# Strand by strand against a cysteine methyltransferase

The target is a cysteine methyltransferase from unclassified Methylomonas, and the binder is an 82-residue minibinder.

Target sequence: MTLFIDWQTLAHGPKTTIAVPVFDAGLHLVLRNDVITDASWCVSPPAAMNCPIHGIADQVAHYFAAPDRVDLHLKLLRQGSDYARSVWQQLLLIPAGTTLTYAELATKLGSGPRAVARACRDNPYAGLIPCHRVVAKTGVGGFMGQRSGPFVALKQRILVFESTQHSIAS

Starting binder sequence: DDFLNGKPVYLYVLYKKKDGKYDYIYIPVKKLPKKLRKMAKKVWKNPGNKKYKKKFAKAMIKYLRKQGYDLGKVVRMQLIPQ

Every structure here is computed, and the effect of each sequence change is inferred from how a structure prediction model rates the interface, not from a measurement.

## Strands 1, 2 and 3 across the target's face

How is binding affected by methionine in place of Tyr12, on the binder's first strand, together with isoleucine in place of Met77, on its third? Negatively, and by a large margin, according to the prediction. In the starting design, which serves as the first template, Tyr12 hydrogen-bonds to the backbone of the target's Phe23 and packs against Phe23 and Phe161. Met77 lies on the target's Ile168, while its backbone pairs with Ile168 and Ala169. The model finds no reliable placement for the new pair. Methionine has no hydroxyl to replace tyrosine's hydrogen bond, which may be part of the loss, but the two mutations are not separated. The template stays as it is.

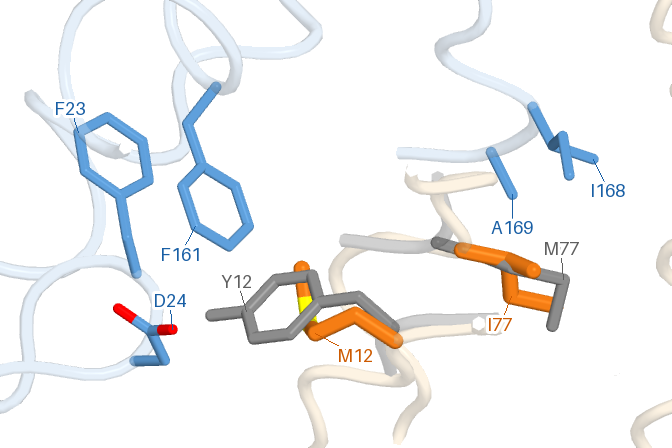
Close-up of methionine in place of Tyr12 and isoleucine in place of Met77, laid onto the earlier design's pose, with the target's Phe23, Asp24, Phe161, Ile168 and Ala169; old side chains are gray, new ones orange and target residues blue. Only one of the repeated predictions is pictured each time, with dashes for its possible hydrogen bonds; some don't hold up in repeat predictions, and the text doesn't count them.

What does asparagine in place of Tyr22, on strand 2, do to binding? It reduces it, the model predicts. Tyr22 packs on the target's Pro21 and Ala61 and hydrogen-bonds to Asp58 and His62. Asparagine is polar but much smaller and has no aromatic ring, so it probably cannot cover the same surface. Its own contacts are not predicted with confidence. The template is unchanged.

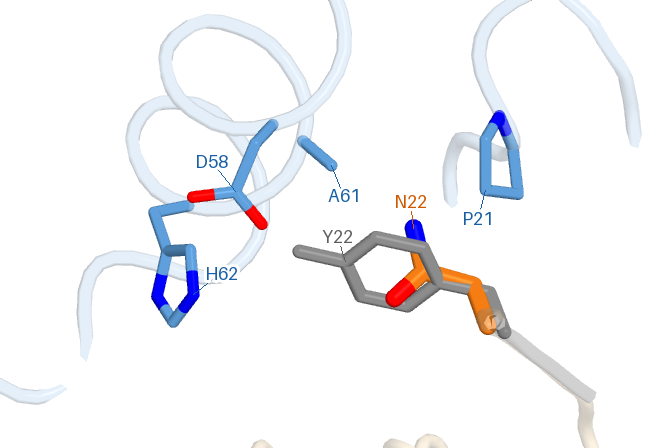
Close-up of asparagine in place of Tyr22, laid onto the earlier design's pose, with the target's Pro21, Asp58, Ala61 and His62.

Can tyrosine in place of Met77, combined with isoleucine in place of its strand 3 neighbor Gln78, be regarded as beneficial for engaging the target? No, it is predicted to be strongly detrimental. In the template, Met77 packs on Ile168, and the side chain of Gln78 hydrogen-bonds to the backbone of Phe161 while resting on Phe161 and Ser167. Isoleucine cannot form hydrogen bonds through its side chain, a plausible contributor to the drop. Tyrosine's share is unknown, since the pair is tried together and its pose is uncertain. The template holds.

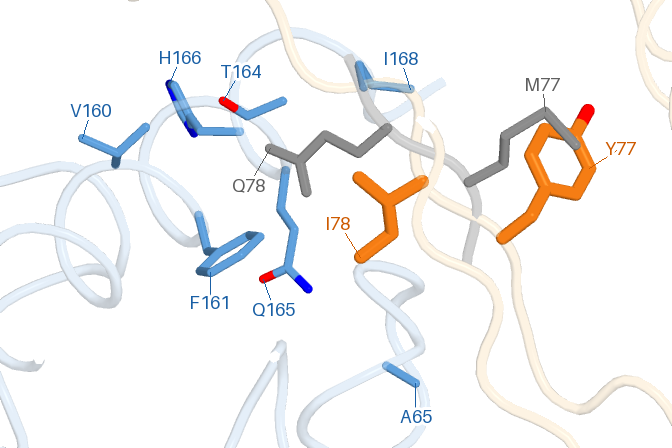
Close-up of tyrosine in place of Met77 and isoleucine in place of Gln78, with the target's Ala65, Val160, Phe161, Thr164, Gln165, His166 and Ile168.

Would a candidate with isoleucine in place of Ala57, on helix 2, and valine in place of Ile80, on strand 3, be preferred over the template? No, the template is predicted to bind better. Ala57 only grazes the target's Ile168 and Ala169, whereas Ile80 packs on Val160 and Phe161. One mutation adds bulk and the other trims it, so either could disturb the fit. The model offers no dependable pose to decide between them, and the template is kept.

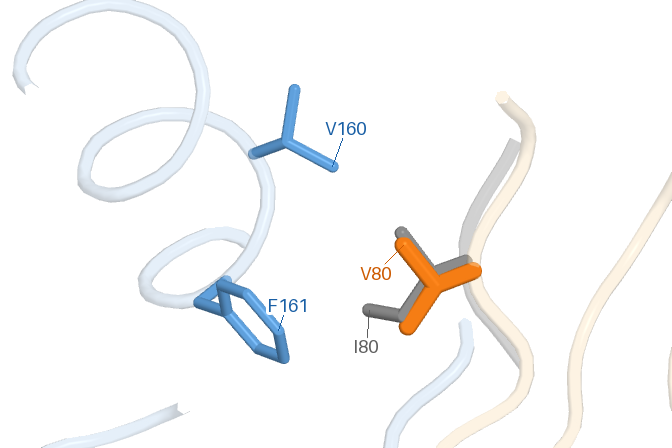
Close-up of valine in place of Ile80, with the target's Val160 and Phe161.

## Strand 1 beside Asp58 and Pro21

How is binding affected by histidine in place of Lys16, on strand 1? Very negatively, in the model's estimate. Lys16 forms a salt bridge with the target's Asp58. Histidine is shorter and often uncharged near neutral pH, so it is likely a weaker partner for that acid. Where it would sit is not confidently predicted. The template remains.

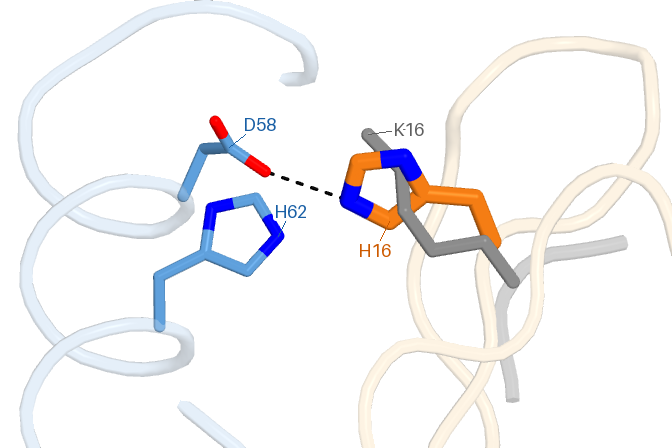
Close-up of histidine in place of Lys16, with the target's Asp58 and His62.

What is the consequence of methionine in place of Leu14, also on strand 1? Enhanced binding, by prediction. Leucine makes only marginal contact with the target's Ala65; methionine instead packs on Pro21. Elsewhere, the binder's Tyr26 gains a hydrogen bond and packing with Asp24, and Lys53 now packs on Ser167. Methionine's longer, flexible side chain may suit this nonpolar spot better, though the distant gains are not directly explained by it. This candidate becomes the new template.

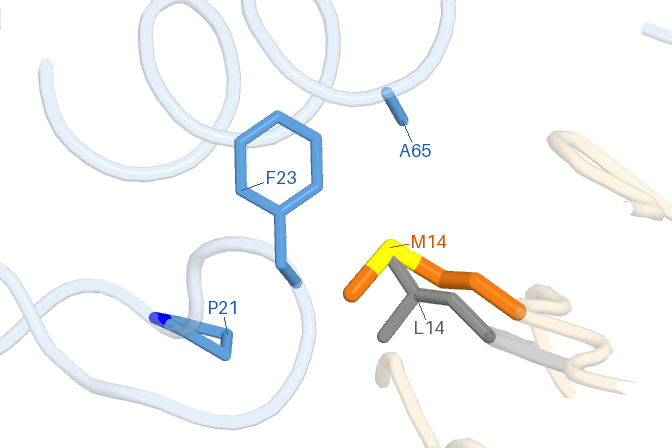
Close-up of methionine in place of Leu14, with the target's Pro21, Phe23 and Ala65.

## Strands 2 and 3 around Ala65 and His62

Can alanine in place of Tyr22, paired with glycine in place of Arg76 on strand 3, be regarded as beneficial? No, the pair is predicted to be severely detrimental. Tyr22 packs on the target's Pro21 and Ala61 and hydrogen-bonds to Asp58. Arg76 packs on Phe23 and Ala65, and its side chain hydrogen-bonds to the backbone of Phe64, Ala65 and Phe161. Alanine and glycine can offer none of those side-chain hydrogen bonds, which probably accounts for much of the loss, but the two shares cannot be told apart. The model gives no trustworthy pose, and the template stands.

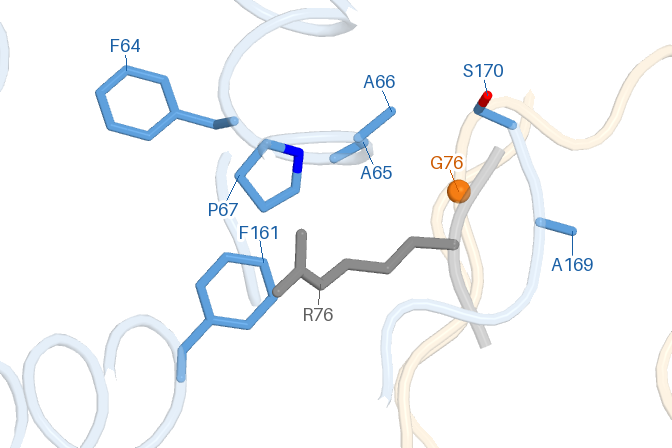
Close-up of glycine in place of Arg76, with the target's Phe64, Ala65, Ala66, Pro67, Phe161, Ala169 and Ser170.

Would a candidate with lysine in place of Val75, on strand 3, be preferred over the template? Yes, it is predicted to bind better. Valine packs on the target's Ala65; lysine gives that up and hydrogen-bonds to His62. Met14 also picks up packing on Phe23, while Lys21 gains a hydrogen bond to the backbone of Asn50 and contact with Cys51. A polar, longer side chain probably makes better use of the histidine than valine can. The lysine is carried forward in the new template.

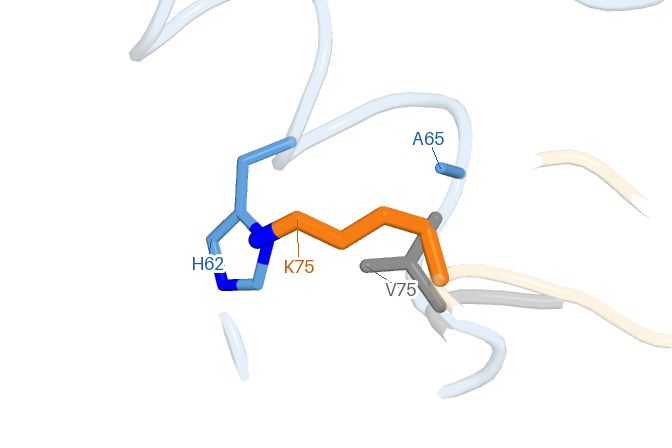
Close-up of lysine in place of Val75, with the target's His62 and Ala65.

## The loop around Asn50, and a binder loop

How is binding affected by serine in place of Lys21, on strand 2? It isn't, really, as far as the model can tell. Lysine hydrogen-bonds to the backbone of the target's Asn50 and packs on Asn50, Cys51 and Pro52. Serine keeps the packing on Asn50 and Cys51 but loses the rest. The lost contacts apparently carry little net value, perhaps because a long lysine is only loosely held. The template does not change.

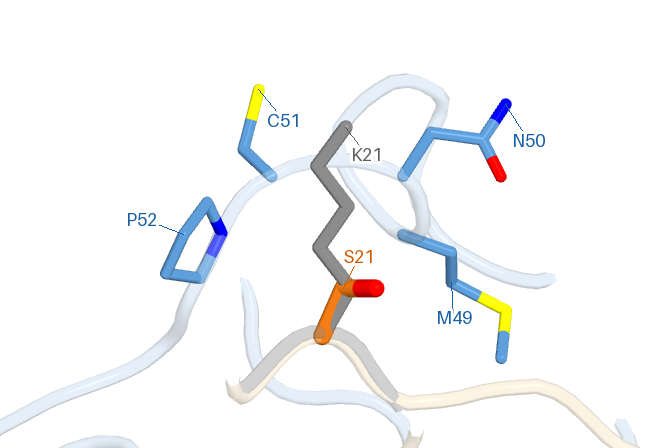
Close-up of serine in place of Lys21, with the target's Met49, Asn50, Cys51 and Pro52.

What about isoleucine in place of Val29, in a loop of the binder? Unaltered binding is the prediction. Neither side chain makes a steady contact with the target, and the two are similar in size and equally nonpolar, so little change would be expected. The template is retained.

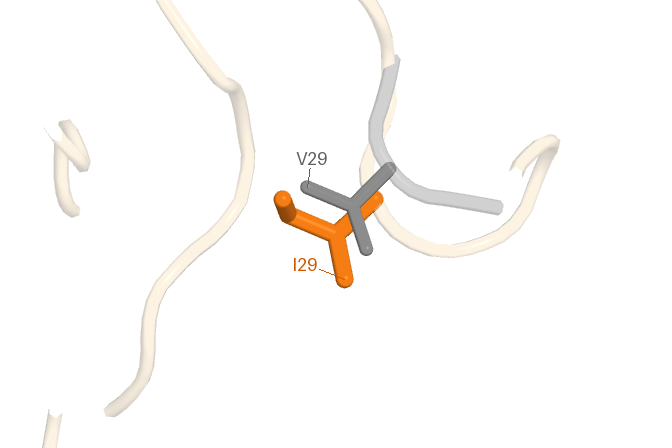
Close-up of isoleucine in place of Val29, with no target residue close enough to be drawn.

Can arginine in place of Lys17, on strand 1, together with serine in place of Lys21, be regarded as beneficial? Yes, the model predicts a benefit. Lys17 has no steady contact with the target, whereas Arg17 hydrogen-bonds to Asn50. Ser21 again touches Asn50 and Cys51, and Lys75 now packs on His62. Serine alone leaves the prediction about level, so the gain points to the arginine, either by itself or in combination with the serine; arginine alone is not tried. Both mutations enter the new template.

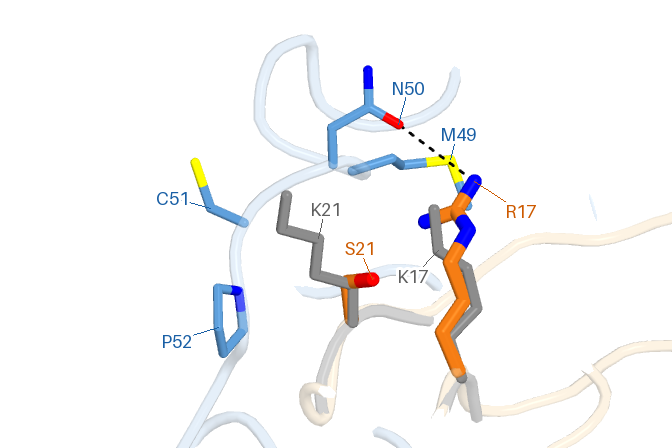
Close-up of arginine in place of Lys17 and serine in place of Lys21, with the target's Met49, Asn50, Cys51 and Pro52.

## Strand 3 and helix 1 at His166

Would a candidate with methionine in place of Leu79, on strand 3, be preferred over the template? No; neither is predicted to bind better. Both residues pack on the target's Ile168 and pair backbone to backbone with His166. The binder's Lys53 does lose a hydrogen bond to the backbone of Gln165, with no visible cost overall. One flexible nonpolar side chain seems to stand in for another here. The template is kept.

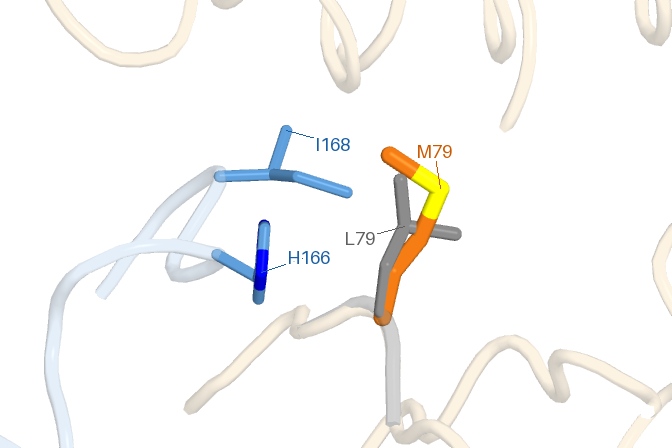
Close-up of methionine in place of Leu79, with the target's His166 and Ile168.

How is binding affected by leucine in place of Trp44, on helix 1? Negatively, with a large predicted loss. Tryptophan packs on the target's His166. Leucine is nonpolar too, but it is smaller and lacks an aromatic ring to set against the histidine, a likely reason for the drop. Its pose is not settled by the model. The template survives unchanged.

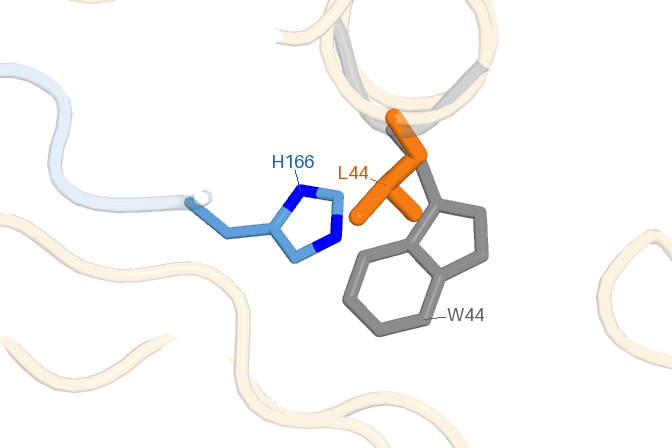
Close-up of leucine in place of Trp44, laid onto the earlier design's pose, with the target's His166.

## Strand 2 at Ile53, helix 1 at Ile168 and the end of strand 3

What is the consequence of asparagine in place of Gly20, on strand 2? Unaltered binding, by prediction. The backbone pairing with the target's Ile53 is kept, and the asparagine side chain adds a hydrogen bond to the backbone of the same residue. Arg17 also gains one to the backbone of Met49. The contacts don't show why these additions bring no predicted gain. The template stays.

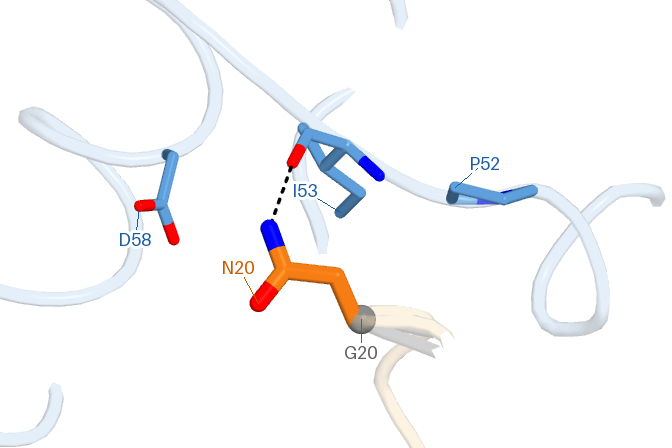
Close-up of asparagine in place of Gly20, with the target's Pro52, Ile53 and Asp58.

Can isoleucine in place of Val43, on helix 1, be regarded as beneficial? No, it is predicted to be inconsequential. Both side chains pack on the target's Ile168, and the binder's Pro81 gains contact with Val160. The slightly larger side chain does the same nonpolar job, so the template is not replaced.

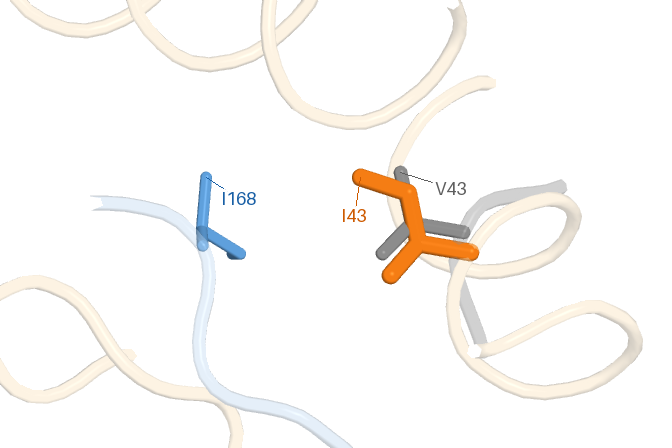
Close-up of isoleucine in place of Val43, with the target's Ile168.

Would a candidate with lysine in place of Pro81, at the end of strand 3, be preferred over the template? No, the template is predicted to bind far better. Proline makes only slight contact with the target's Val160, and lysine has no confident placement. A charge beside a nonpolar valine is unhelpful, but so small a contact does not explain so large a loss. The template remains.

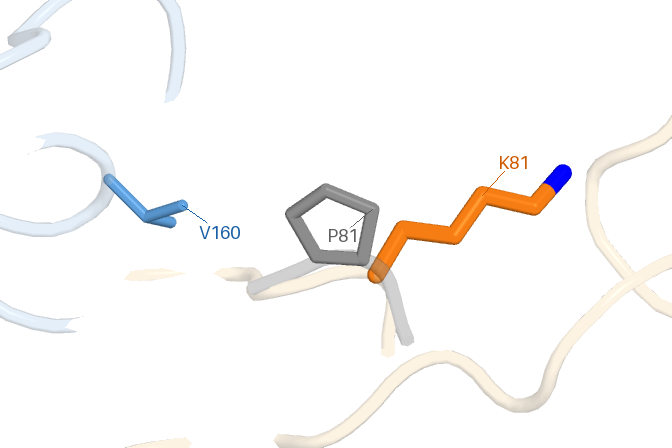
Close-up of lysine in place of Pro81, laid onto the earlier design's pose, with the target's Val160.

## The binder's turn, strand 3 and helix 1

How is binding affected by glutamate in place of Asp19, in a loop, together with asparagine in place of Gln78, on strand 3? Negatively, the model predicts. Position 19 skims the target's Asn50 and Pro52 before and after. Gln78, however, hydrogen-bonds to the backbone of Phe161, Val160 and Ser163 and packs on Phe161 and Ser167, while asparagine has only weak contacts with Thr164, His166, Ser167 and Ile168. Arg17 loses its hydrogen bond to Asn50, and Leu79 its backbone pairing with His166. Asparagine's shorter reach is a plausible cause, though the glutamate is not ruled out. The template is unchanged.

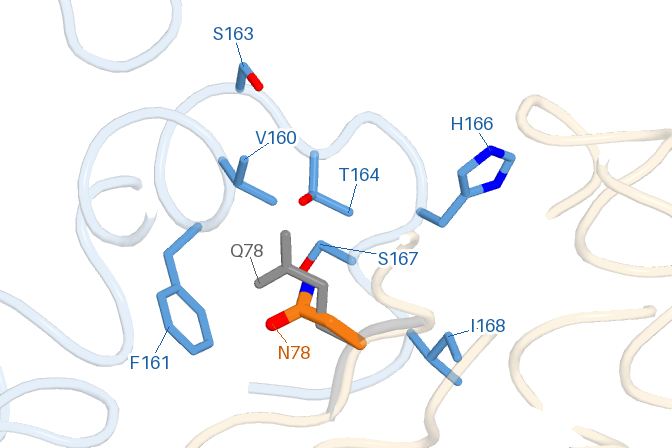
Close-up of asparagine in place of Gln78, with the target's Val160, Phe161, Ser163, Thr164, His166, Ser167 and Ile168.

What does threonine in place of Trp44, on helix 1, do to binding? It reduces it greatly, by prediction. The packing on the target's His166 again depends on tryptophan, and threonine is small, with no aromatic ring. The model does not commit to a pose for it. The template stands.

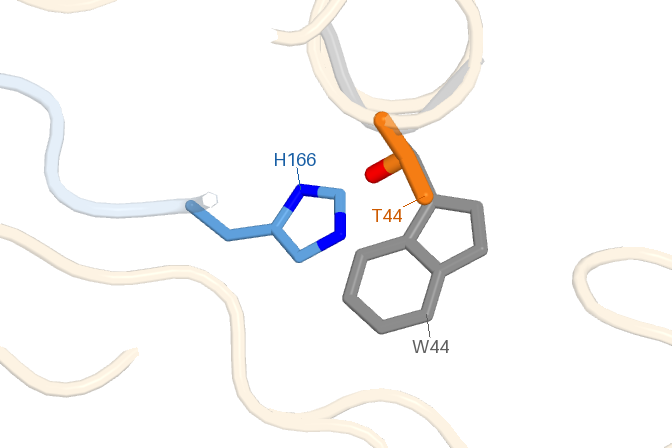
Close-up of threonine in place of Trp44, laid onto the earlier design's pose, with the target's His166.

## The final design and what this target wants

The best design overall is therefore the last template, with methionine at 14, arginine at 17, serine at 21 and lysine at 75. It is predicted to be far better than the starting design.

Final binder sequence: DDFLNGKPVYLYVMYKRKDGSYDYIYIPVKKLPKKLRKMAKKVWKNPGNKKYKKKFAKAMIKYLRKQGYDLGKVKRMQLIPQ

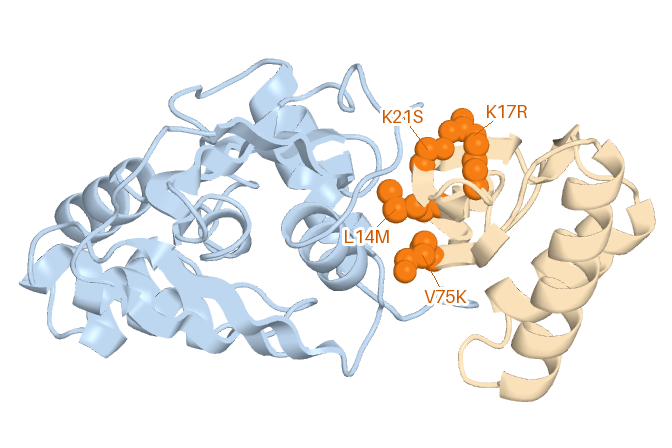
The whole final complex, with the target in pale blue, the binder in pale orange and the side chains that differ from the start as orange spheres.

The predictions favor a large aromatic side chain at position 44, against the target's His166: neither leucine nor threonine substitutes for tryptophan. They favor lysine at 16, facing Asp58, and tyrosine at 22, which combines packing on Pro21 and Ala61 with a hydrogen bond to Asp58. Asparagine alone is worse at 22, and alanine fails there in a pair.

Along strand 3, lysine at 75 suits His62. Glutamine at 78, reaching the target's backbone, appears worth keeping, as does Arg76, but their replacements are only tried in pairs. The same doubt applies to Tyr12, Met77 and Ile80. On strand 1, methionine suits position 14, and arginine at 17 is promising beside Asn50, at least with serine at 21.

Other positions are forgiving of the changes tried: asparagine at 20, serine at 21, isoleucine at 29 and 43, and methionine at 79 all leave the prediction about level. What to avoid is shrinking the aromatic residues at 22 and 44, weakening the positive charge opposite Asp58, and placing lysine at 81, even though the contacts there do not say why.